# Mutating a nanobody against Nuclear receptor 2C2-associated protein

Target sequence: MSLIELHEPIIKVSSTYQRDVKNFGKQFMTDNDDETCWNSDQGSPQSILINFEENEVCPKTLICMFQGGFAGKECEIKGFINDTWETITEFYPEDSNNLQSFPLNMTEVCSKFKIIFKSSTDFYGRIIIYKLDLQE

Starting nanobody, numbered sequentially rather than by an antibody scheme: QVQLVESGGGLVQAGGSLRLSCTASGRTSGVAQYAWFRQAPGKEREFLATVPVLFGGPYYMDSVKGRFTISRDKGKNTVYLQMDSLKPEDTAVYYCTALVSGYISELYWGQGTQVTVSS

This is the structural model for those sequences.
């Protein structure tokens, strides 16, 4: 089920459009409202850090709903394992508004994850996400 | 299968203003963002500004930020570029674009409208 709903991890993002967290902040990725979203600022890469603190987890699936035109293009998710960031999975979303699922090849537990959007379908690197989840 | 028609270009003195319009027709339901580009003689096309269709604010390149404003009228499928404090270096053909999202995203272009800024 949703590890984010279960554990309520600390989430940080690389940027927010015009630093306007009230209207475009990270909280809109996990509020279960399909009409609210995080908007990054311009530039690549953009990233999301998910910190489960004392809870070690082994997610099987990354869930993401982008706004079409502002989806990640070349993406990866890393886990913090043995004091280093190790790549779990590279993934390549479709440029659509649909909820997308990305299977993760993870066999260990860890408590920190970093999702990196190396590029965007937006020409200038903006990422827009309505929903983000890690599921077991 | 998106058609874009620009209008509102013309001759204006430096320091003046113009408002460009772009009307979209055809299969517009898949458009994810509209943008404006320009191309001066002998130069490559230059991206200026974009606005998302669904949610999010506009983005501007530094060369036009604070002088140009992109906006939309949803009811008329029309995109505008308000250009203020115009300079001779803004002289170019201005193009409206529509990015249609999908498995492979496609970019559609209008035919362009000439803007000439005299000193």
């Amino acid at each position: 089920m949703s590890l984010i709903e279960l554990h309520e991890p600390i989430i940080k993002v690389s940027s927010t459009y015009q630093r306007d967290v009230k209207n475009f902040g990270k909280q809109f990725m996990t509020d279960n409202d399909d009409e609210t979203c995080w908007n990054s600022d311009q530039g690549s890469p953009q990233s999301i850090l998910i910190n489960f603190e004392e809870n070690e987890v082994c997610p099987k699936t990354l869930i993401c709903m982008f706004q079409g035109g502002f989806a990640g293009k070349e993406c990866e998710i890393k886990g913090f394992i043995n004091d280093t960031w190790e790549t779990i999975t590279e993934f390549y979303p479709e440029d659509s508004n649909n909820l997308q699922s990305f299977p993760l090849n993870m066999t260990e537990v860890c408590s920190k994850f970093k999702i990196i959007f190396k590029s965007s379908t937006d020409f200038y690197g903006r990422i827009i996400i309505y929903k983000l989840d890690l599921q077991e | 299968q998106v058609q874009l028609v620009e209008s509102g270009g013309g001759l204006v003195q430096a320091g003046g203003s113009l408002r460009l319009s772009c009307t979209a027709s055809g299969r517009t339901s898949g458009v994810a963002q509209y943008a404006w580009f320009r191309q001066a003689p002998g130069k490559e096309r230059e991206f200026l500004a974009t606005v998302p269709v669904l949610f999010g604010g506009p983005y501007y390149m530094d060369s036009v930020k604070g002088r140009f404003t992109i906006s939309r009228d949803k009811g008329k499928n029309t995109v505008y570029l308000q250009m203020d404090s115009l300079k001779p270096e803004d002289t170019a053909v201005y193009y409206c674009t529509a990015l249609v999202s999908g498995y492979i995203s496609e970019l559609y272009w209008g035919q362009g409208t000439q803007v000439t800024v005299s000193s």

All structures and binding effects described here were computed, not measured.

## 1. F55Y

F55Y, in CDR2, left the modelled interaction essentially unchanged. Like phenylalanine, tyrosine lay against target Phe24 and Cys37 and kept a backbone hydrogen bond to Gln67. It added a hydrogen bond to the target's Asn23 backbone, without evident benefit, and the starting design remained the parent.

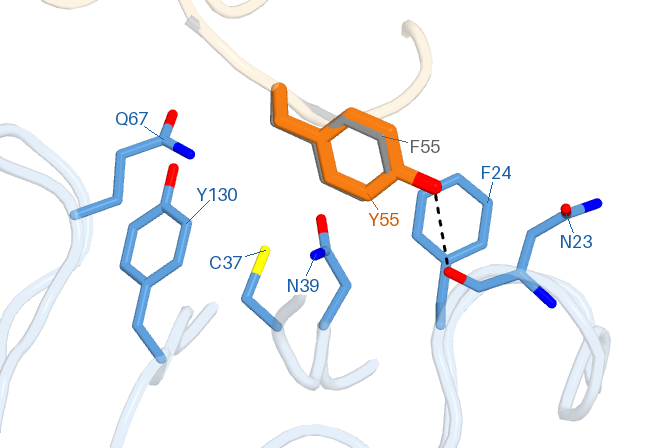
F55Y near target Asn23, Phe24 and Cys37, with the old side chain gray, the new one orange and target residues blue. Throughout, dashed lines are the polar contacts of just the one model drawn; only those that persist from model to model count as bonds in the text.

## 2. Q33W

The CDR1 mutation Q33W brought a large predicted loss. Gln33 had rested against target Phe70 while hydrogen-bonding to Asp122 and the Gly69 backbone. The mutant could not be placed reliably, perhaps because a bulky indole could not reproduce the amide's fit and bonding.

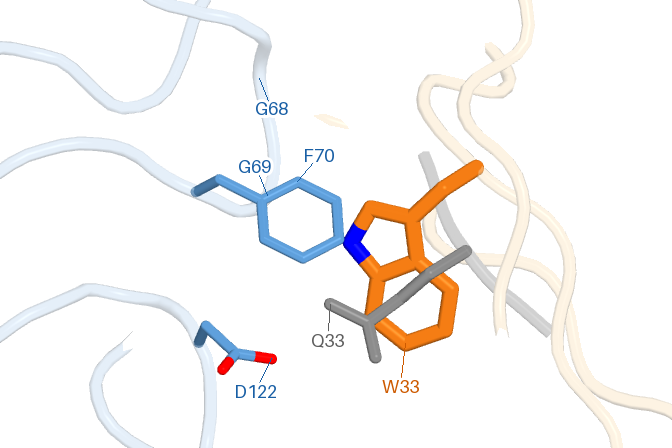
Q33W with target Gly69, Phe70 and Asp122.

## 3. G57Q

With G57Q, in CDR2, the modelled interaction became much weaker. The backbone of Gly57 had hydrogen-bonded to target Arg126, whereas the mutant had no dependable binding geometry. Glycine permits close approach and unusual backbone angles, and either may have mattered here.

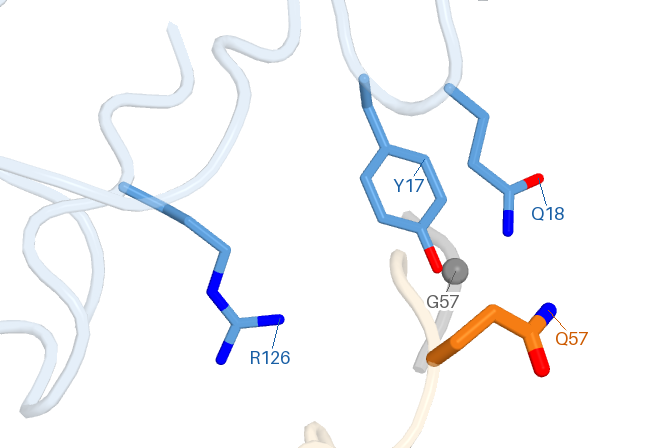
G57Q beside target Tyr17 and Arg126.

## 4. P58T/Y103W

P58T/Y103W, spanning CDR2 and CDR3, was far inferior by the score. Pro58 had formed a backbone hydrogen bond with target Tyr17, while Tyr103 only grazed target Glu94. The mutant's placement was uncertain, and this pair alone could not show which mutation was responsible.

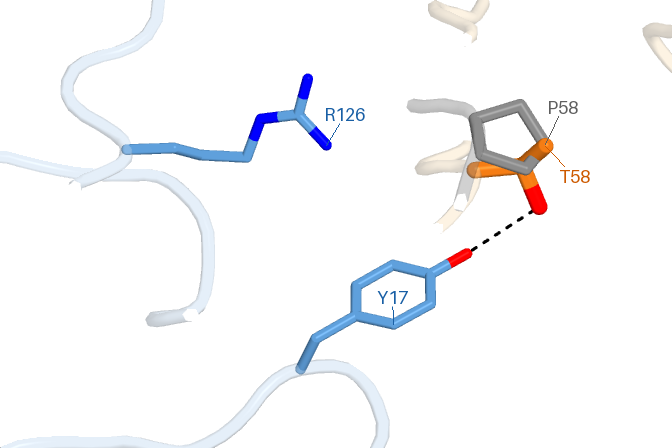
P58T with target Tyr17 and Arg126.

## 5. F55I/G102I

Combining CDR2 and CDR3 mutations in F55I/G102I produced a large predicted loss. Phe55 had covered target Phe24 and Cys37, and Gly102 had shared a backbone-to-backbone hydrogen bond with target Asp95. No trustworthy complex emerged. Branched isoleucine could have disturbed either the ring's packing site or the glycine's backbone conformation.

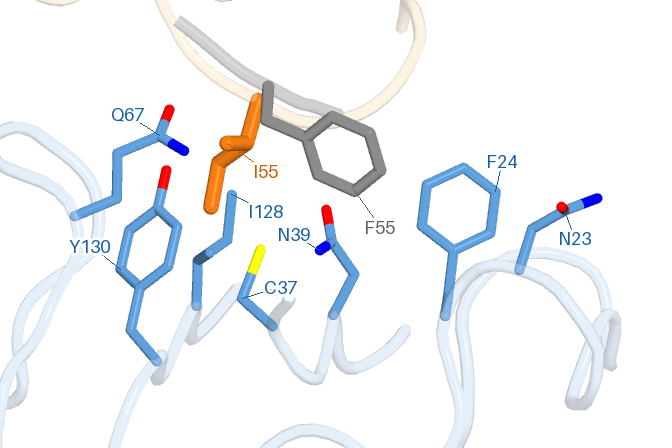
F55I overlaid on the parent's pose, near target Phe24, Cys37 and Gln67.

## 6. S105T

S105T, in CDR3, gave a predicted gain and became the parent. Threonine preserved serine's hydrogen bond to target Asp95, and binder Leu99 now packed against target Phe123. The added methyl group may have steadied the loop while leaving a hydroxyl available to the carboxylate.

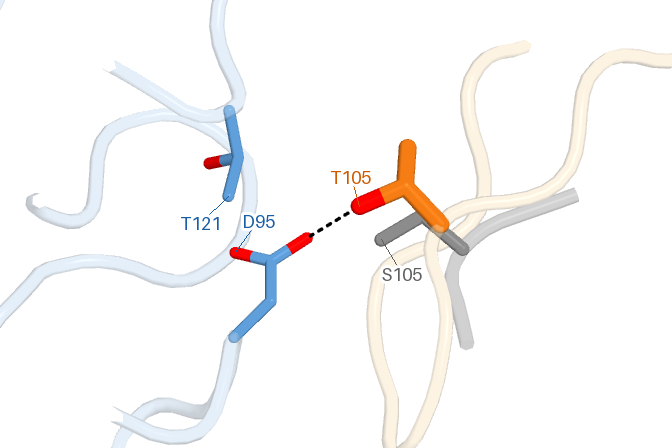
S105T beside target Asp95 and Thr121.

## 7. F55L

F55L, in CDR2, was inferior to the new parent by the score. Leucine kept the contact with target Cys37 and the backbone bond to Gln67, but exchanged Phe24 for Glu35 and Tyr130. Since tyrosine had been tolerated, a flat ring probably suited this site better than an aliphatic branch.

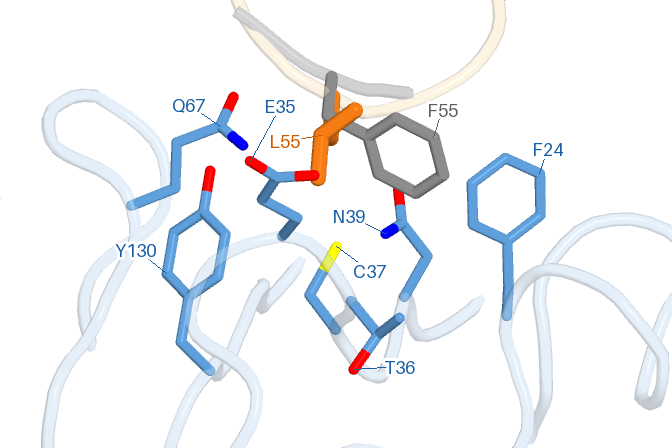
F55L among target Phe24, Glu35, Cys37 and Tyr130.

## 8. T105Y

The modelled interaction weakened sharply with T105Y in CDR3. Thr105 had hydrogen-bonded to target Asp95, but the mutant lacked a credible pose. Tyrosine carries its hydroxyl much farther from the backbone than serine or threonine does, probably too far for this site.

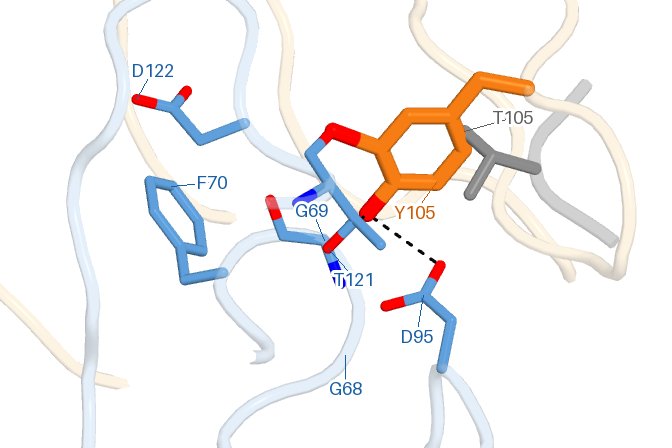
T105Y with target Asp95, Thr121 and Asp122.

## 9. A32R

A32R, in CDR1, led to a large predicted loss. Ala32 had only brushed target Gly68, Gly69 and Phe70, yet the mutant could not be positioned with confidence. A long, charged side chain may have had no room so near the target's backbone.

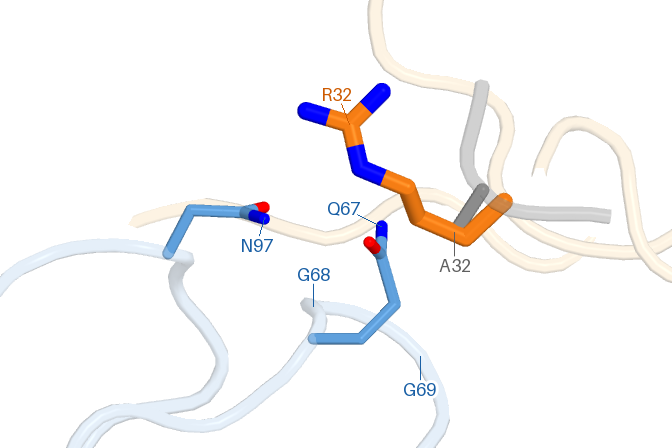
A32R near target Gln67, Gly68 and Gly69.

## 10. S101Q

By the score, the CDR3 mutant S101Q was far inferior. Ser101 had nestled against target Gly68 and Asp95, and no reliable arrangement was found with glutamine. Both residues are polar, so the extra length was the likelier problem.

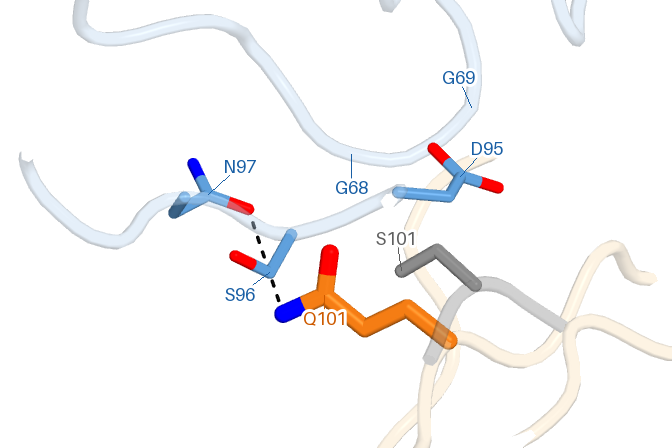
S101Q with target Gly68, Asp95 and Asn97.

## 11. L54M

L54M, in CDR2, yielded neither a clear predicted gain nor a loss, and was not retained. Methionine leaned on target Gln67 just as leucine had, suggesting that either medium-sized hydrophobic side chain sufficed.

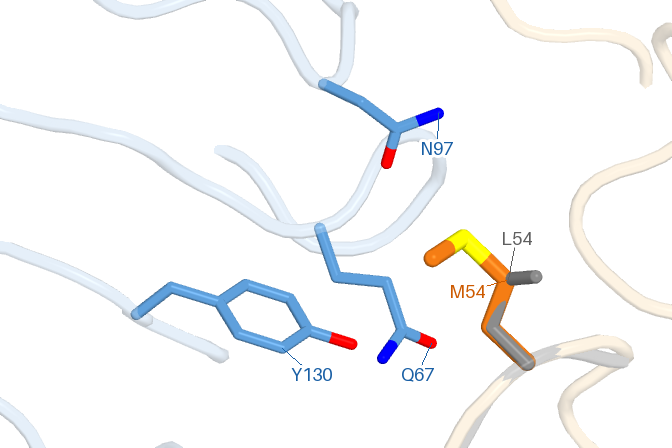
L54M beside target Gln67, Asn97 and Tyr130.

## 12. P58T/L99R

For P58T/L99R, in CDR2 and CDR3, the modelled interaction was much weaker, with no convincing pose. In the parent, Pro58 had bonded through its backbone to target Tyr17, and Leu99 had touched target Phe123. Arginine put a charge at a hydrophobic contact, but its effect could not be separated from that of P58T.

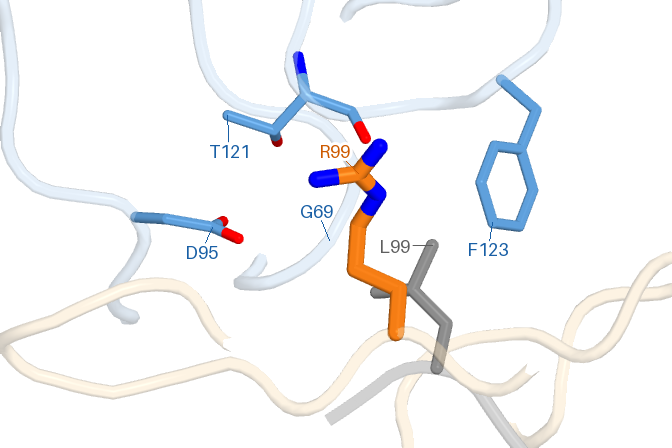
L99R near target Asp95, Thr121 and Phe123.

## 13. P58T

On its own, P58T caused a large predicted loss and left the complex poorly defined. Threonine could in principle make the same backbone bond to target Tyr17, so proline's ring probably mattered by shaping CDR2. This mutation could account for both double mutants containing it, leaving Y103W and L99R unresolved.

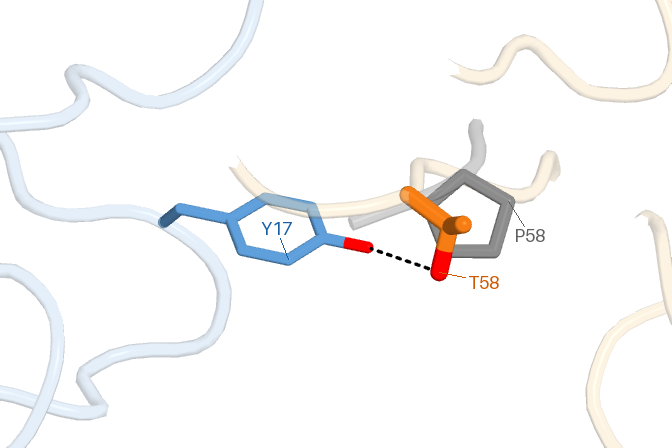
P58T next to target Tyr17.

## 14. Y103T

Y103T, in CDR3, was superior by the score and joined S105T in the parent. Tyrosine and threonine both made only glancing contact with target Glu94, so the contacts did not explain the improvement.

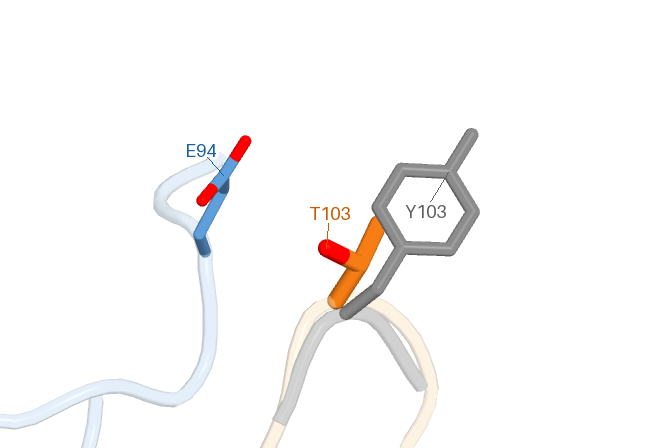
Y103T near target Glu94.

## 15. T50E

T50E, in CDR2, made little difference to the modelled interaction, and the parent stood. Thr50 had scarcely reached target Phe123. Glutamate formed a salt bridge with target Arg126 but also approached the negatively charged Asp122, while binder Ala35 lost its contact with Phe123. These effects may have cancelled.

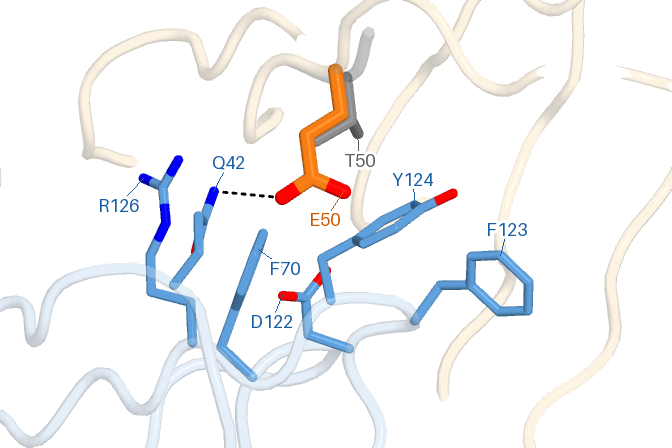
T50E among target Asp122, Phe123 and Arg126.

## 16. L54R/T103L

L54R/T103L, in CDR2 and CDR3, resulted in a large predicted loss. Leu54 had rested on target Gln67, and Thr103 had just skimmed target Glu94. The mutant's binding mode was unresolved. Either the charge at 54 or the larger hydrophobic group at 103 could have been responsible.

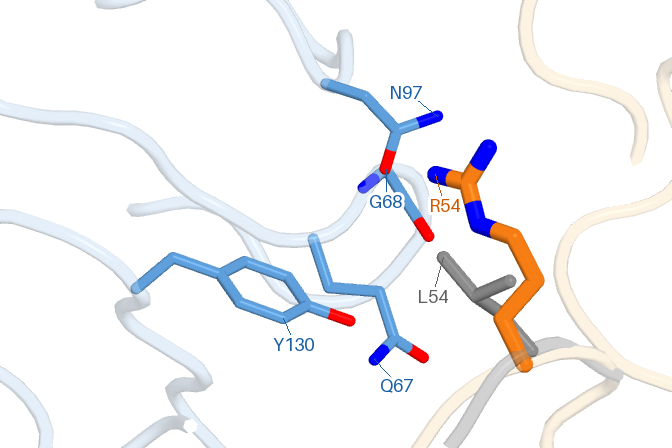
L54R overlaid on the parent's pose, near target Gln67, Asn97 and Tyr130.

## 17. Q33K/L54R

The CDR1 and CDR2 pair Q33K/L54R proved far inferior by the score, and no secure pose was obtained. Gln33 had hydrogen-bonded to target Gly69 and Asp122 and packed against Phe70 and Phe123, while Leu54 had met target Gln67. Lysine might have paired with Asp122, but could not mimic an amide. Neither mutation was tested alone.

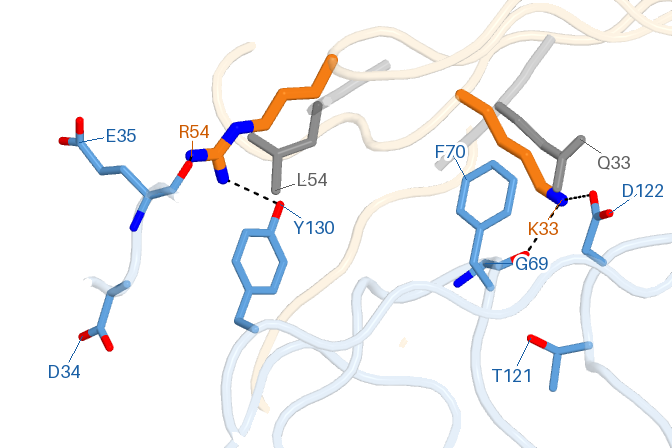
Q33K/L54R with target Glu35, Phe70, Asp122 and Tyr130.

## 18. T50E/F55H

With T50E/F55H, both in CDR2, the modelled interaction grew stronger, and the mutant became the parent. Glu50 again bridged to target Arg126 while lying near Asp122. His55 gave up target Phe24 but kept Cys37 and the backbone bond to Gln67, adding packing against Tyr130 and a hydrogen bond to the Glu35 backbone. Binder Gln33 lost its bond to target Gly69, and both it and binder Ala35 lost contact with Phe123.

Because T50E alone had been neutral, the gain probably came from histidine's compact, hydrogen-bonding ring, although it may have depended on Glu50.

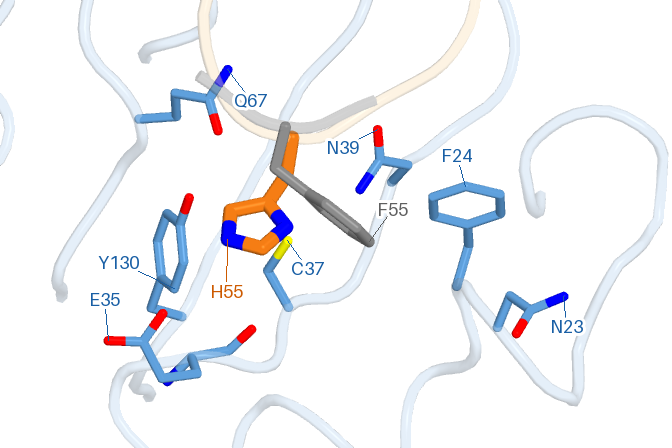
F55H among target Glu35, Cys37, Gln67 and Tyr130.

## What the target wants from a binder

The best design carried T50E/F55H/Y103T/S105T. It showed a large predicted gain over the starting nanobody and had a confidently modelled interface.

Final sequence: QVQLVESGGGLVQAGGSLRLSCTASGRTSGVAQYAWFRQAPGKEREFLAEVPVLHGGPYYMDSVKGRFTISRDKGKNTVYLQMDSLKPEDTAVYYCTALVSGTITELYWGQGTQVTVSS

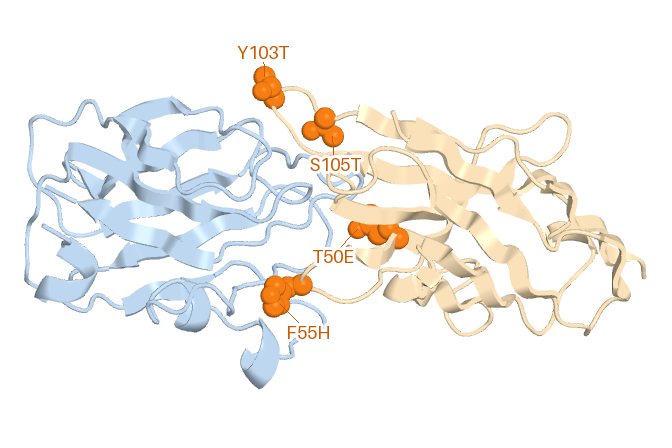
The final complex, with the target pale blue, the binder pale orange and side chains differing from the start shown as orange spheres.

In CDR2, the predictions favored a ring at 55 against target Cys37, with histidine best when accompanied by Glu50 near target Arg126. They also favored leucine or methionine at 54 against target Gln67, and keeping Gly57 and Pro58 for backbone bonds to target Arg126 and Tyr17.

Around target Asp95, small residues were preferred: serine at 101 and threonine at 105, alongside the backbone bond from Gly102. Threonine also outscored tyrosine at 103. In CDR1, the models favored keeping Ala32 small and Gln33 against target Phe70 and Asp122. Binder Pro52 also met Phe70, and binder Phe47, Tyr59 and Met61 gathered around target Tyr124, although these four were never varied.

The predictions argued against bulky or long replacements at 32, 33, 57, 101 and 105, against threonine at 58, and against leucine at 55. Arginine at 54 remained suspect but was never isolated. An extra hydrogen bond or salt bridge did not by itself guarantee a predicted gain.